# Fitting a nanobody to the charged surface of Q9YBD5

An aspartate sits in the last helix of the target, the protein with UniProt accession Q9YBD5. Two more acidic residues lie just before it and a leucine just after, while prolines and positively charged side chains fill out much of the surrounding site. The binder facing this surface was a nanobody. All structures and binding changes described here were predicted by computation, not observed in an experiment.

Target sequence: MEGEGLLVRKIRSGVVIDHIPPGRAFTMLKALGLLPPRGYRWRIAVVINAESSKLGRKDILKIEGYKPRQRDLEVLGIIAPGATFNVIEDYKVVEKVKLKLPEESQGVLRCPNPTCITRKEREKAVSKMVLVSQDPPAYRCVYCGTTVMGDEIHDLISP

Starting nanobody: EVQLVESGGGVVQPGGSLRLSCAASGFWFSEFSMSWVRQAPGKGPEWVSSIYANSGRTMYADSVKGRFTISRDNSKNTLYLQMNSLRPEDTALYYCAKDLFSWLKHDWSSQGTLVTVSS

Predicted complex (target, then binder):
Amino acid sequence: MEGEGLLVRKIRSGVVIDHIPPGRAFTMLKALGLLPPRGYRWRIAVVINAESSKLGRKDILKIEGYKPRQRDLEVLGIIAPGATFNVIEDYKVVEKVKLKLPEESQGVLRCPNPTCITRKEREKAVSKMVLVSQDPPAYRCVYCGTTVMGDEIHDLISP
Amino acid sequence: EVQLVESGGGVVQPGGSLRLSCAASGFWFSEFSMSWVRQAPGKGPEWVSSIYANSGRTMYADSVKGRFTISRDNSKNTLYLQMNSLRPEDTALYYCAKDLFSWLKHDWSSQGTLVTVSS
């Protein structure tokens, strides 16, 4: 019986995301482009529904060898505000960031309104979405005023 | 490899109905919002309808609202478009698309399914 160690071995390099609200680990993999079968080129450990003193229950995501991109914190903050993003190098945490909802998103969240100016000509205007509520999370398009809230926001993330 | 295969098109009289299907493979279908897009001869692509992955909420272009219904069956990895009260202007090649935004990039890999509404 596994009793005292880590559920998953420490990784030499990559990313560990902890304190993920239950049910969002696979949404994160989708947002990073790492859902199977494509994600099978990475060594990925997903812990579902672990105990958490902070949340009661949590998901945990470990991705060996993943090189985080500059935009990853924004994208993952949209999915799981409050989660802990750890960058690992040489078996050590070299950066630790608490994820949060960005106050605004430019080019990352797209407007879902099909008639929005940002969707008529893809090179003409860059989407800009501003946070209008923390709980439930909600964003409003600065161009057409369309508001999106909750888990639907996750479907607006640009690849 | 992502594959989307449309079917169910055909020739129908005005006022008729058709049901389009899109069989999906190569990705976790249930995790993705899906869209229908159409392209009439000599015109650019036109967004028709979308369905969100998590909420199941649907959206429709004004030109089809009240006549078309998008739905999905995640157990069969299949997206549907029920088209009622068809009009000649609905004549087009219909494609399904992965996510809410694929129609902006003109990158669909399928042949689509042709709907012809003859007057």

Numbering runs sequentially along each chain and follows no antibody scheme.

At the start, the binder's first recognition loop, CDR1, laid W28 against target F26, L35 and P36, and reached that aspartate, D155, with S33. CDR2 faced the target's acidic D151, E152 and D155, while CDR3 met its R110, R119 and L156. Each variant was built on the running best, initially this design.

## W103Y

The W103Y variant's predicted affinity sank below that of the start. In CDR3, the tryptophan had rested against target R119, and with tyrosine the nanobody could not be placed reliably. The larger ring may have offered the arginine a broader surface or supported the loop's shape. W103 stayed.

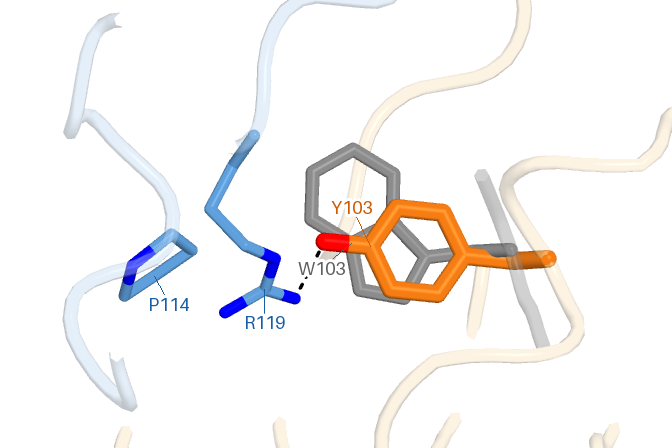
W103Y beside target P114 and R119, with the old side chain gray, the new one orange and target residues blue. Throughout, dashed lines are the polar contacts of just the one model drawn; the discussion ignores those that don't recur across predictions.

## S33G

The modeled complex suggested that S33G loosened binding. The binder's serine had hydrogen-bonded to target D155, whereas the glycine variant had no convincing binding position. Removing the side chain entirely may have left a gap or made CDR1 too flexible, and the mutation was dropped.

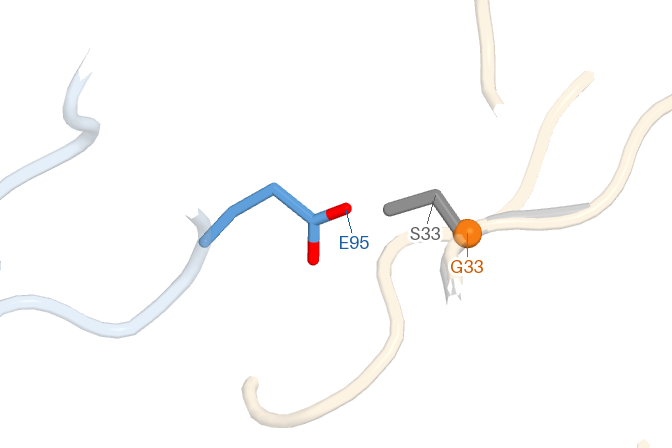
S33G with target E95, the old binder overlaid on the new pose.

## S33A

When S33A was applied, predicted binding went up. Alanine traded the hydrogen bond for packing against target D155, and the backbone of binder A53 gained a hydrogen bond to that same aspartate. A methyl group plausibly filled the space while letting D155 engage CDR2. This variant became the running best.

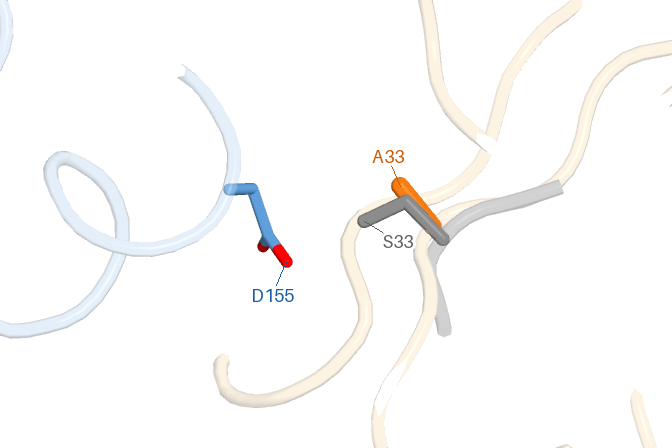
S33A beside target D155.

## A53K and F101D

The computed affinity of the A53K and F101D variant fell below the running best. Binder A53 had made its backbone bond to target D155, and F101 had leaned on target R110, R119 and L156. Both new charges looked complementary to their neighbors, yet no dependable complex emerged. Crowding by lysine or loss of the ring could have been responsible, and neither mutation was kept.

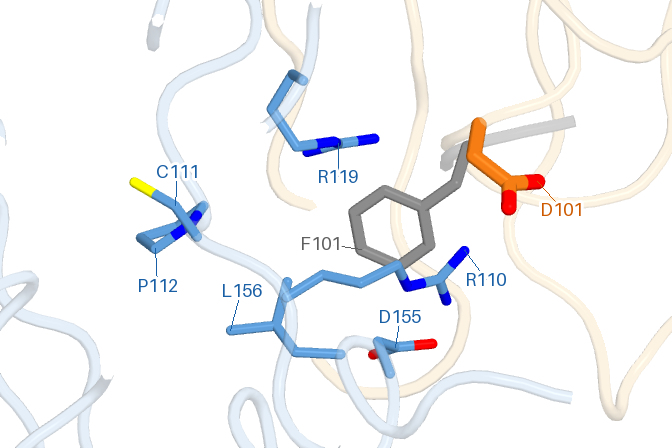
F101D among target R110, C111, P112, R119, D155 and L156.

## G26Y and Y52R

Modeling suggested that G26Y with Y52R greatly loosened binding. Binder G26 had only grazed target P37, while Y52 in CDR2 had lain across target E152 and D155. The variant's placement was uncertain. Arginine's charge may have been a poor substitute for the tyrosine's flat surface, although the pairing prevented a firm assignment. Both were discarded.

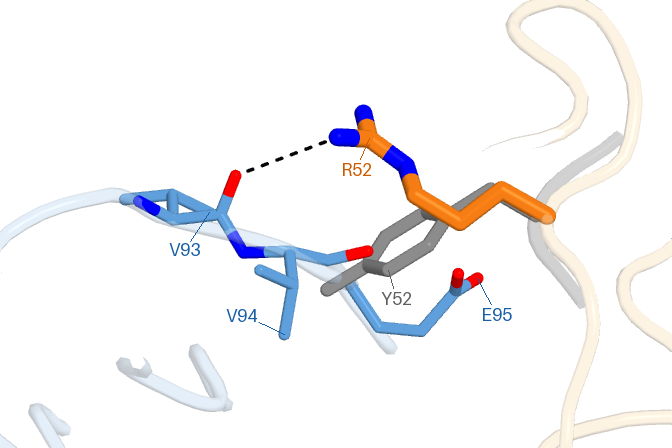
Y52R with target V93, V94 and E95, the old binder overlaid on the new pose.

## G26Y, A53G and N54H

With G26Y, A53G and N54H applied, predicted binding stayed about flat. The contacts held steady too: Y26 still only brushed target P37, G53 kept the backbone bond to target D155, and H54 took the asparagine's place against target D151. A backbone bond needs no particular side chain, which may explain the tolerance for glycine. The result also pointed to Y52R as the likelier problem in the previous variant. The running best remained the S33A design.

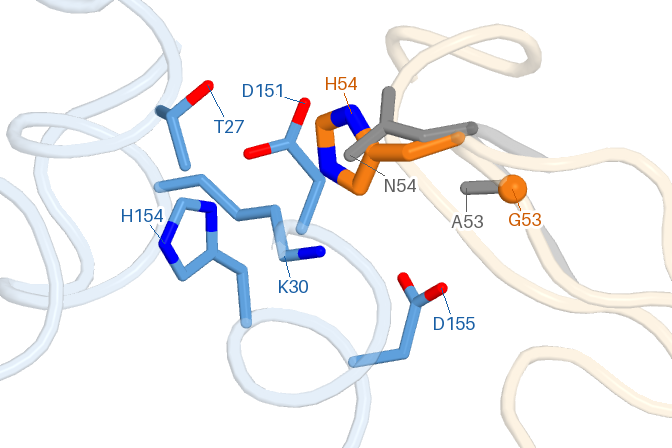
N54H and A53G near target T27, K30, D151, H154 and D155.

## A53S, L100F and F101Y

The variant combining A53S, L100F and F101Y rose above the running best in predicted affinity. S53 kept the backbone bond to target D155 and added another through its hydroxyl. In CDR3, F100 preserved the leucine's backbone bond to target R119 while gaining packing against target P112, D155 and L156. Y101 still lay against target R110 and R119, lost its L156 contact in this model, and hydrogen-bonded to the backbone of R110.

Two added hydroxyls and a larger hydrophobic side chain thus all found partners, though their contributions could not be separated. All three were carried forward.

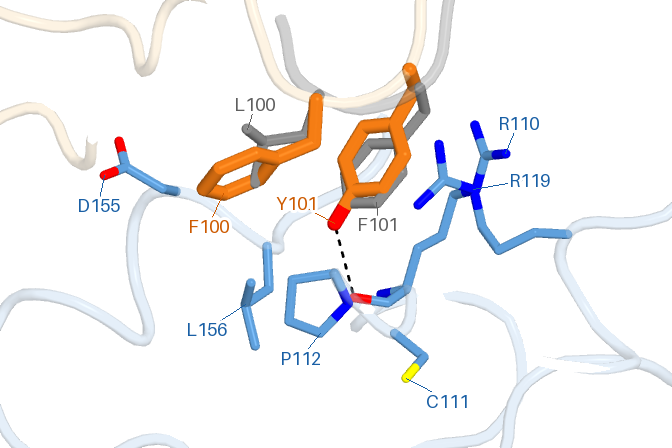
F101Y and L100F among target R110, C111, P112, R119, D155 and L156.

## S53A, R57H and F100L

The model indicated that S53A, R57H and F100L together loosened binding sharply. They removed the hydroxyl bonded to target D155, the arginine that formed a salt bridge with target E152, and the ring covering target P112, D155 and L156. No trustworthy arrangement remained. Histidine is shorter than arginine and mostly neutral, so it probably could not sustain the salt bridge, but any of these losses could have mattered. The running best was unchanged.

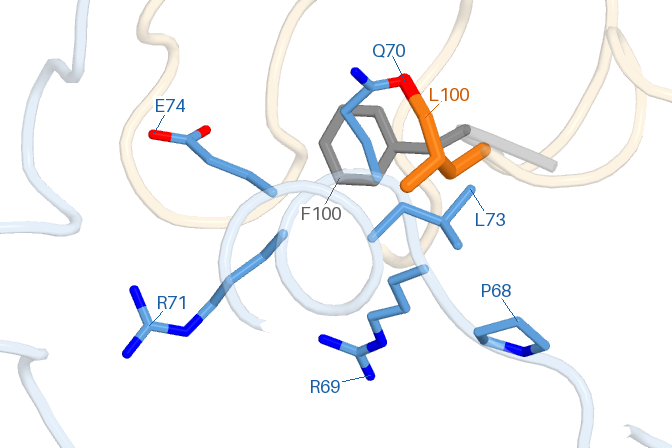
F100L with target P68, R69, Q70, R71, L73 and E74, the old binder overlaid on the new pose.

## A33S and F100L

When A33S and F100L restored two starting residues, computed binding went far down. Binder A33 and F100 had both pressed against target D155, and without them the complex was poorly defined. Serine had already fared worse than alanine at position 33, and losing the ring may have compounded that. Neither reversal was retained.

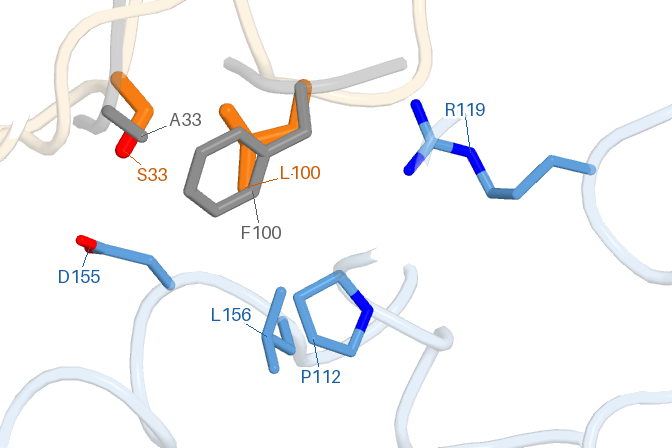
F100L and A33S near target P112, R119, D155 and L156.

## A33K and L104D

The A33K and L104D variant's predicted affinity dropped far below the running best. A33 had fitted against target D155, while L104 in CDR3, originally against target R119, by now only skimmed target E121. The new contacts could not be read with confidence. Lysine may have been too long for the alanine's space despite its complementary charge, though aspartate's role was not isolated. The pair was rejected.

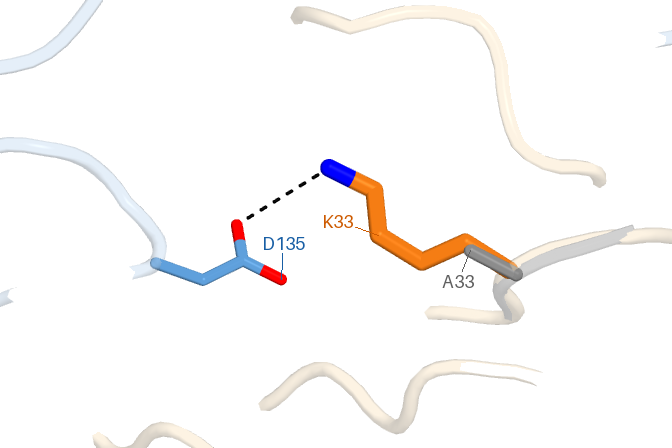
A33K with target D135, the old binder overlaid on the new pose.

## Y101D and L104G

The modeled complex suggested that Y101D with L104G left binding essentially unchanged. D101 gave up the tyrosine's bond to the target R110 backbone and its packing on target R119, but stayed against R110 and formed a salt bridge with it. G104 made no lasting contact.

Elsewhere, binder D99 also paired with R110, binder M59 and W103 reached target P114 and K120 respectively, and binder F100 lost target P112. New charge pairs apparently offset what was lost. The running best kept Y101 and L104.

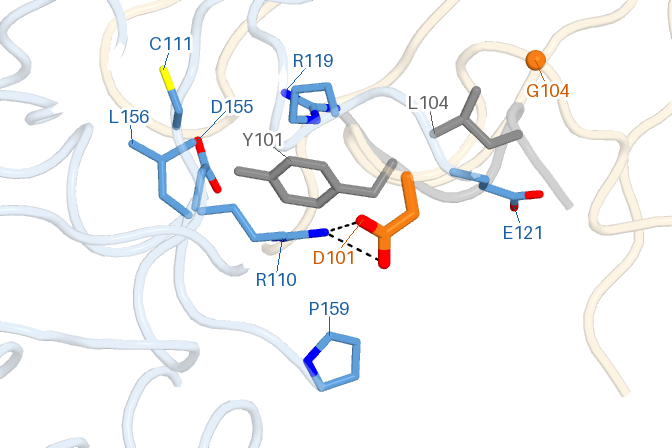
Y101D and L104G among target R110, C111, R119, E121, D155, L156 and P159.

## Y52N and L104Q

With Y52N and L104Q in place, predicted binding fell steeply, and the nanobody had no clear resting position. Y52 had covered target E152 and D155, whereas L104 had hardly reached target E121. Exchanging the broad ring for a short amide therefore seemed the likelier cause. Neither mutation went forward.

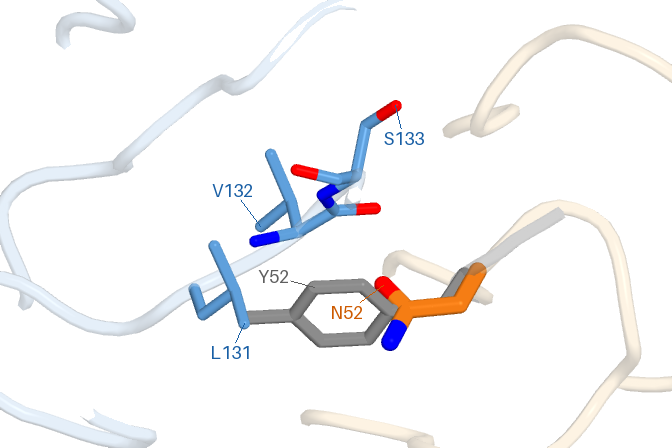
Y52N with target L131, V132 and S133, the old binder overlaid on the new pose.

## F32Y and L104E

The F32Y and L104E variant's computed affinity climbed far above the running best. In CDR1, Y32 lay against target K30 just as phenylalanine had. E104 replaced a marginal contact with salt bridges to both target R110 and R119, and binder R57 gained a hydrogen bond to the backbone of target T147.

Glutamate's charge and reach offered the more obvious explanation, although neither mutation was tested alone. Both entered the running best.

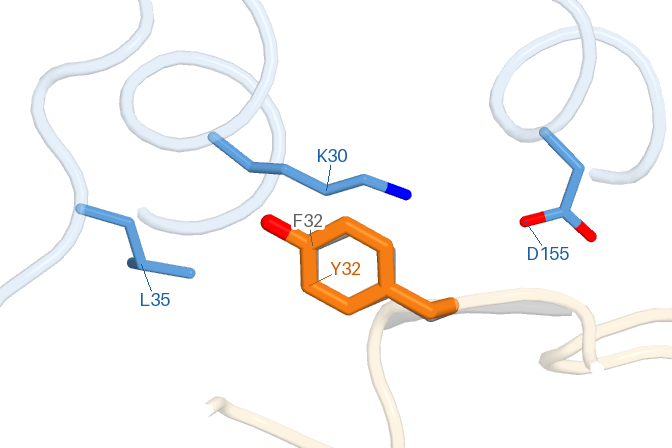
F32Y near target K30, L35 and D155.

## Y52G

Modeling suggested that Y52G severely loosened binding. Glycine removed the ring spanning target E152 and D155, leaving no reliable placement. This single mutation isolated the tyrosine's importance and agreed with the paired arginine and asparagine variants, consistent with a need for broad packing here. Y52 was retained.

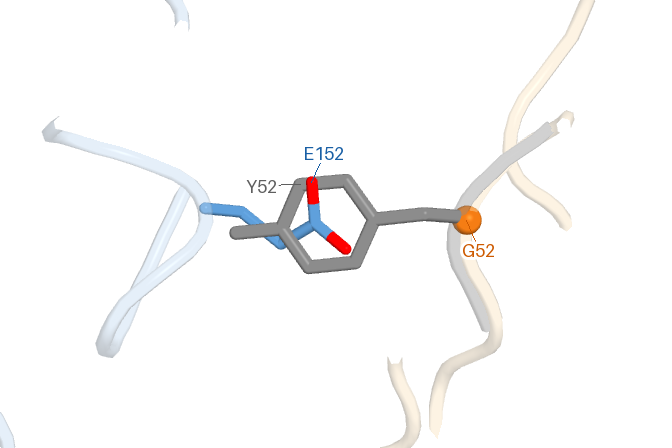
Y52G with target E152, the old binder overlaid on the new pose.

## F32Y, S33A, A53S, L100F, F101Y and L104E together

The overall best design carried these six mutations. It had a confidently modeled interface and was predicted to bind far better than the start.

Final nanobody: EVQLVESGGGVVQPGGSLRLSCAASGFWFSEYAMSWVRQAPGKGPEWVSSIYSNSGRTMYADSVKGRFTISRDNSKNTLYLQMNSLRPEDTALYYCAKDFYSWEKHDWSSQGTLVTVSS

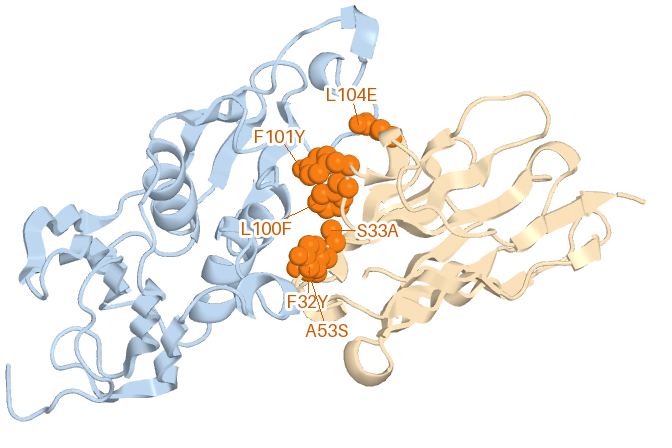
The whole final complex, with the target pale blue, the binder pale orange and side chains that differ from the start as orange spheres.

## What this target wants from a binder

Around target D155, the predictions favored close fit: a small alanine at binder position 33, tyrosine at 52 and, as part of a combined change, serine at 53 and phenylalanine at 100. Binder R57 supplied a salt bridge to target E152.

At target R110 and R119, the favored design placed glutamate at binder position 104 and tyrosine at 101, where aspartate was also tolerated alongside L104G. Binder Y32 rested on target K30, and W28 covered the target's hydrophobic F26, L35 and P36, though it was never varied.

The predictions argued against replacing binder Y52, putting glycine or serine at 33, or swapping W103 for tyrosine, even though the final contacts did not explain that tryptophan's value. Variants adding a long, positive side chain at 33, 52 or 53 all lost predicted affinity, each with a second mutation present. Beside this acidic helix, shape appeared to count for more than opposite charge.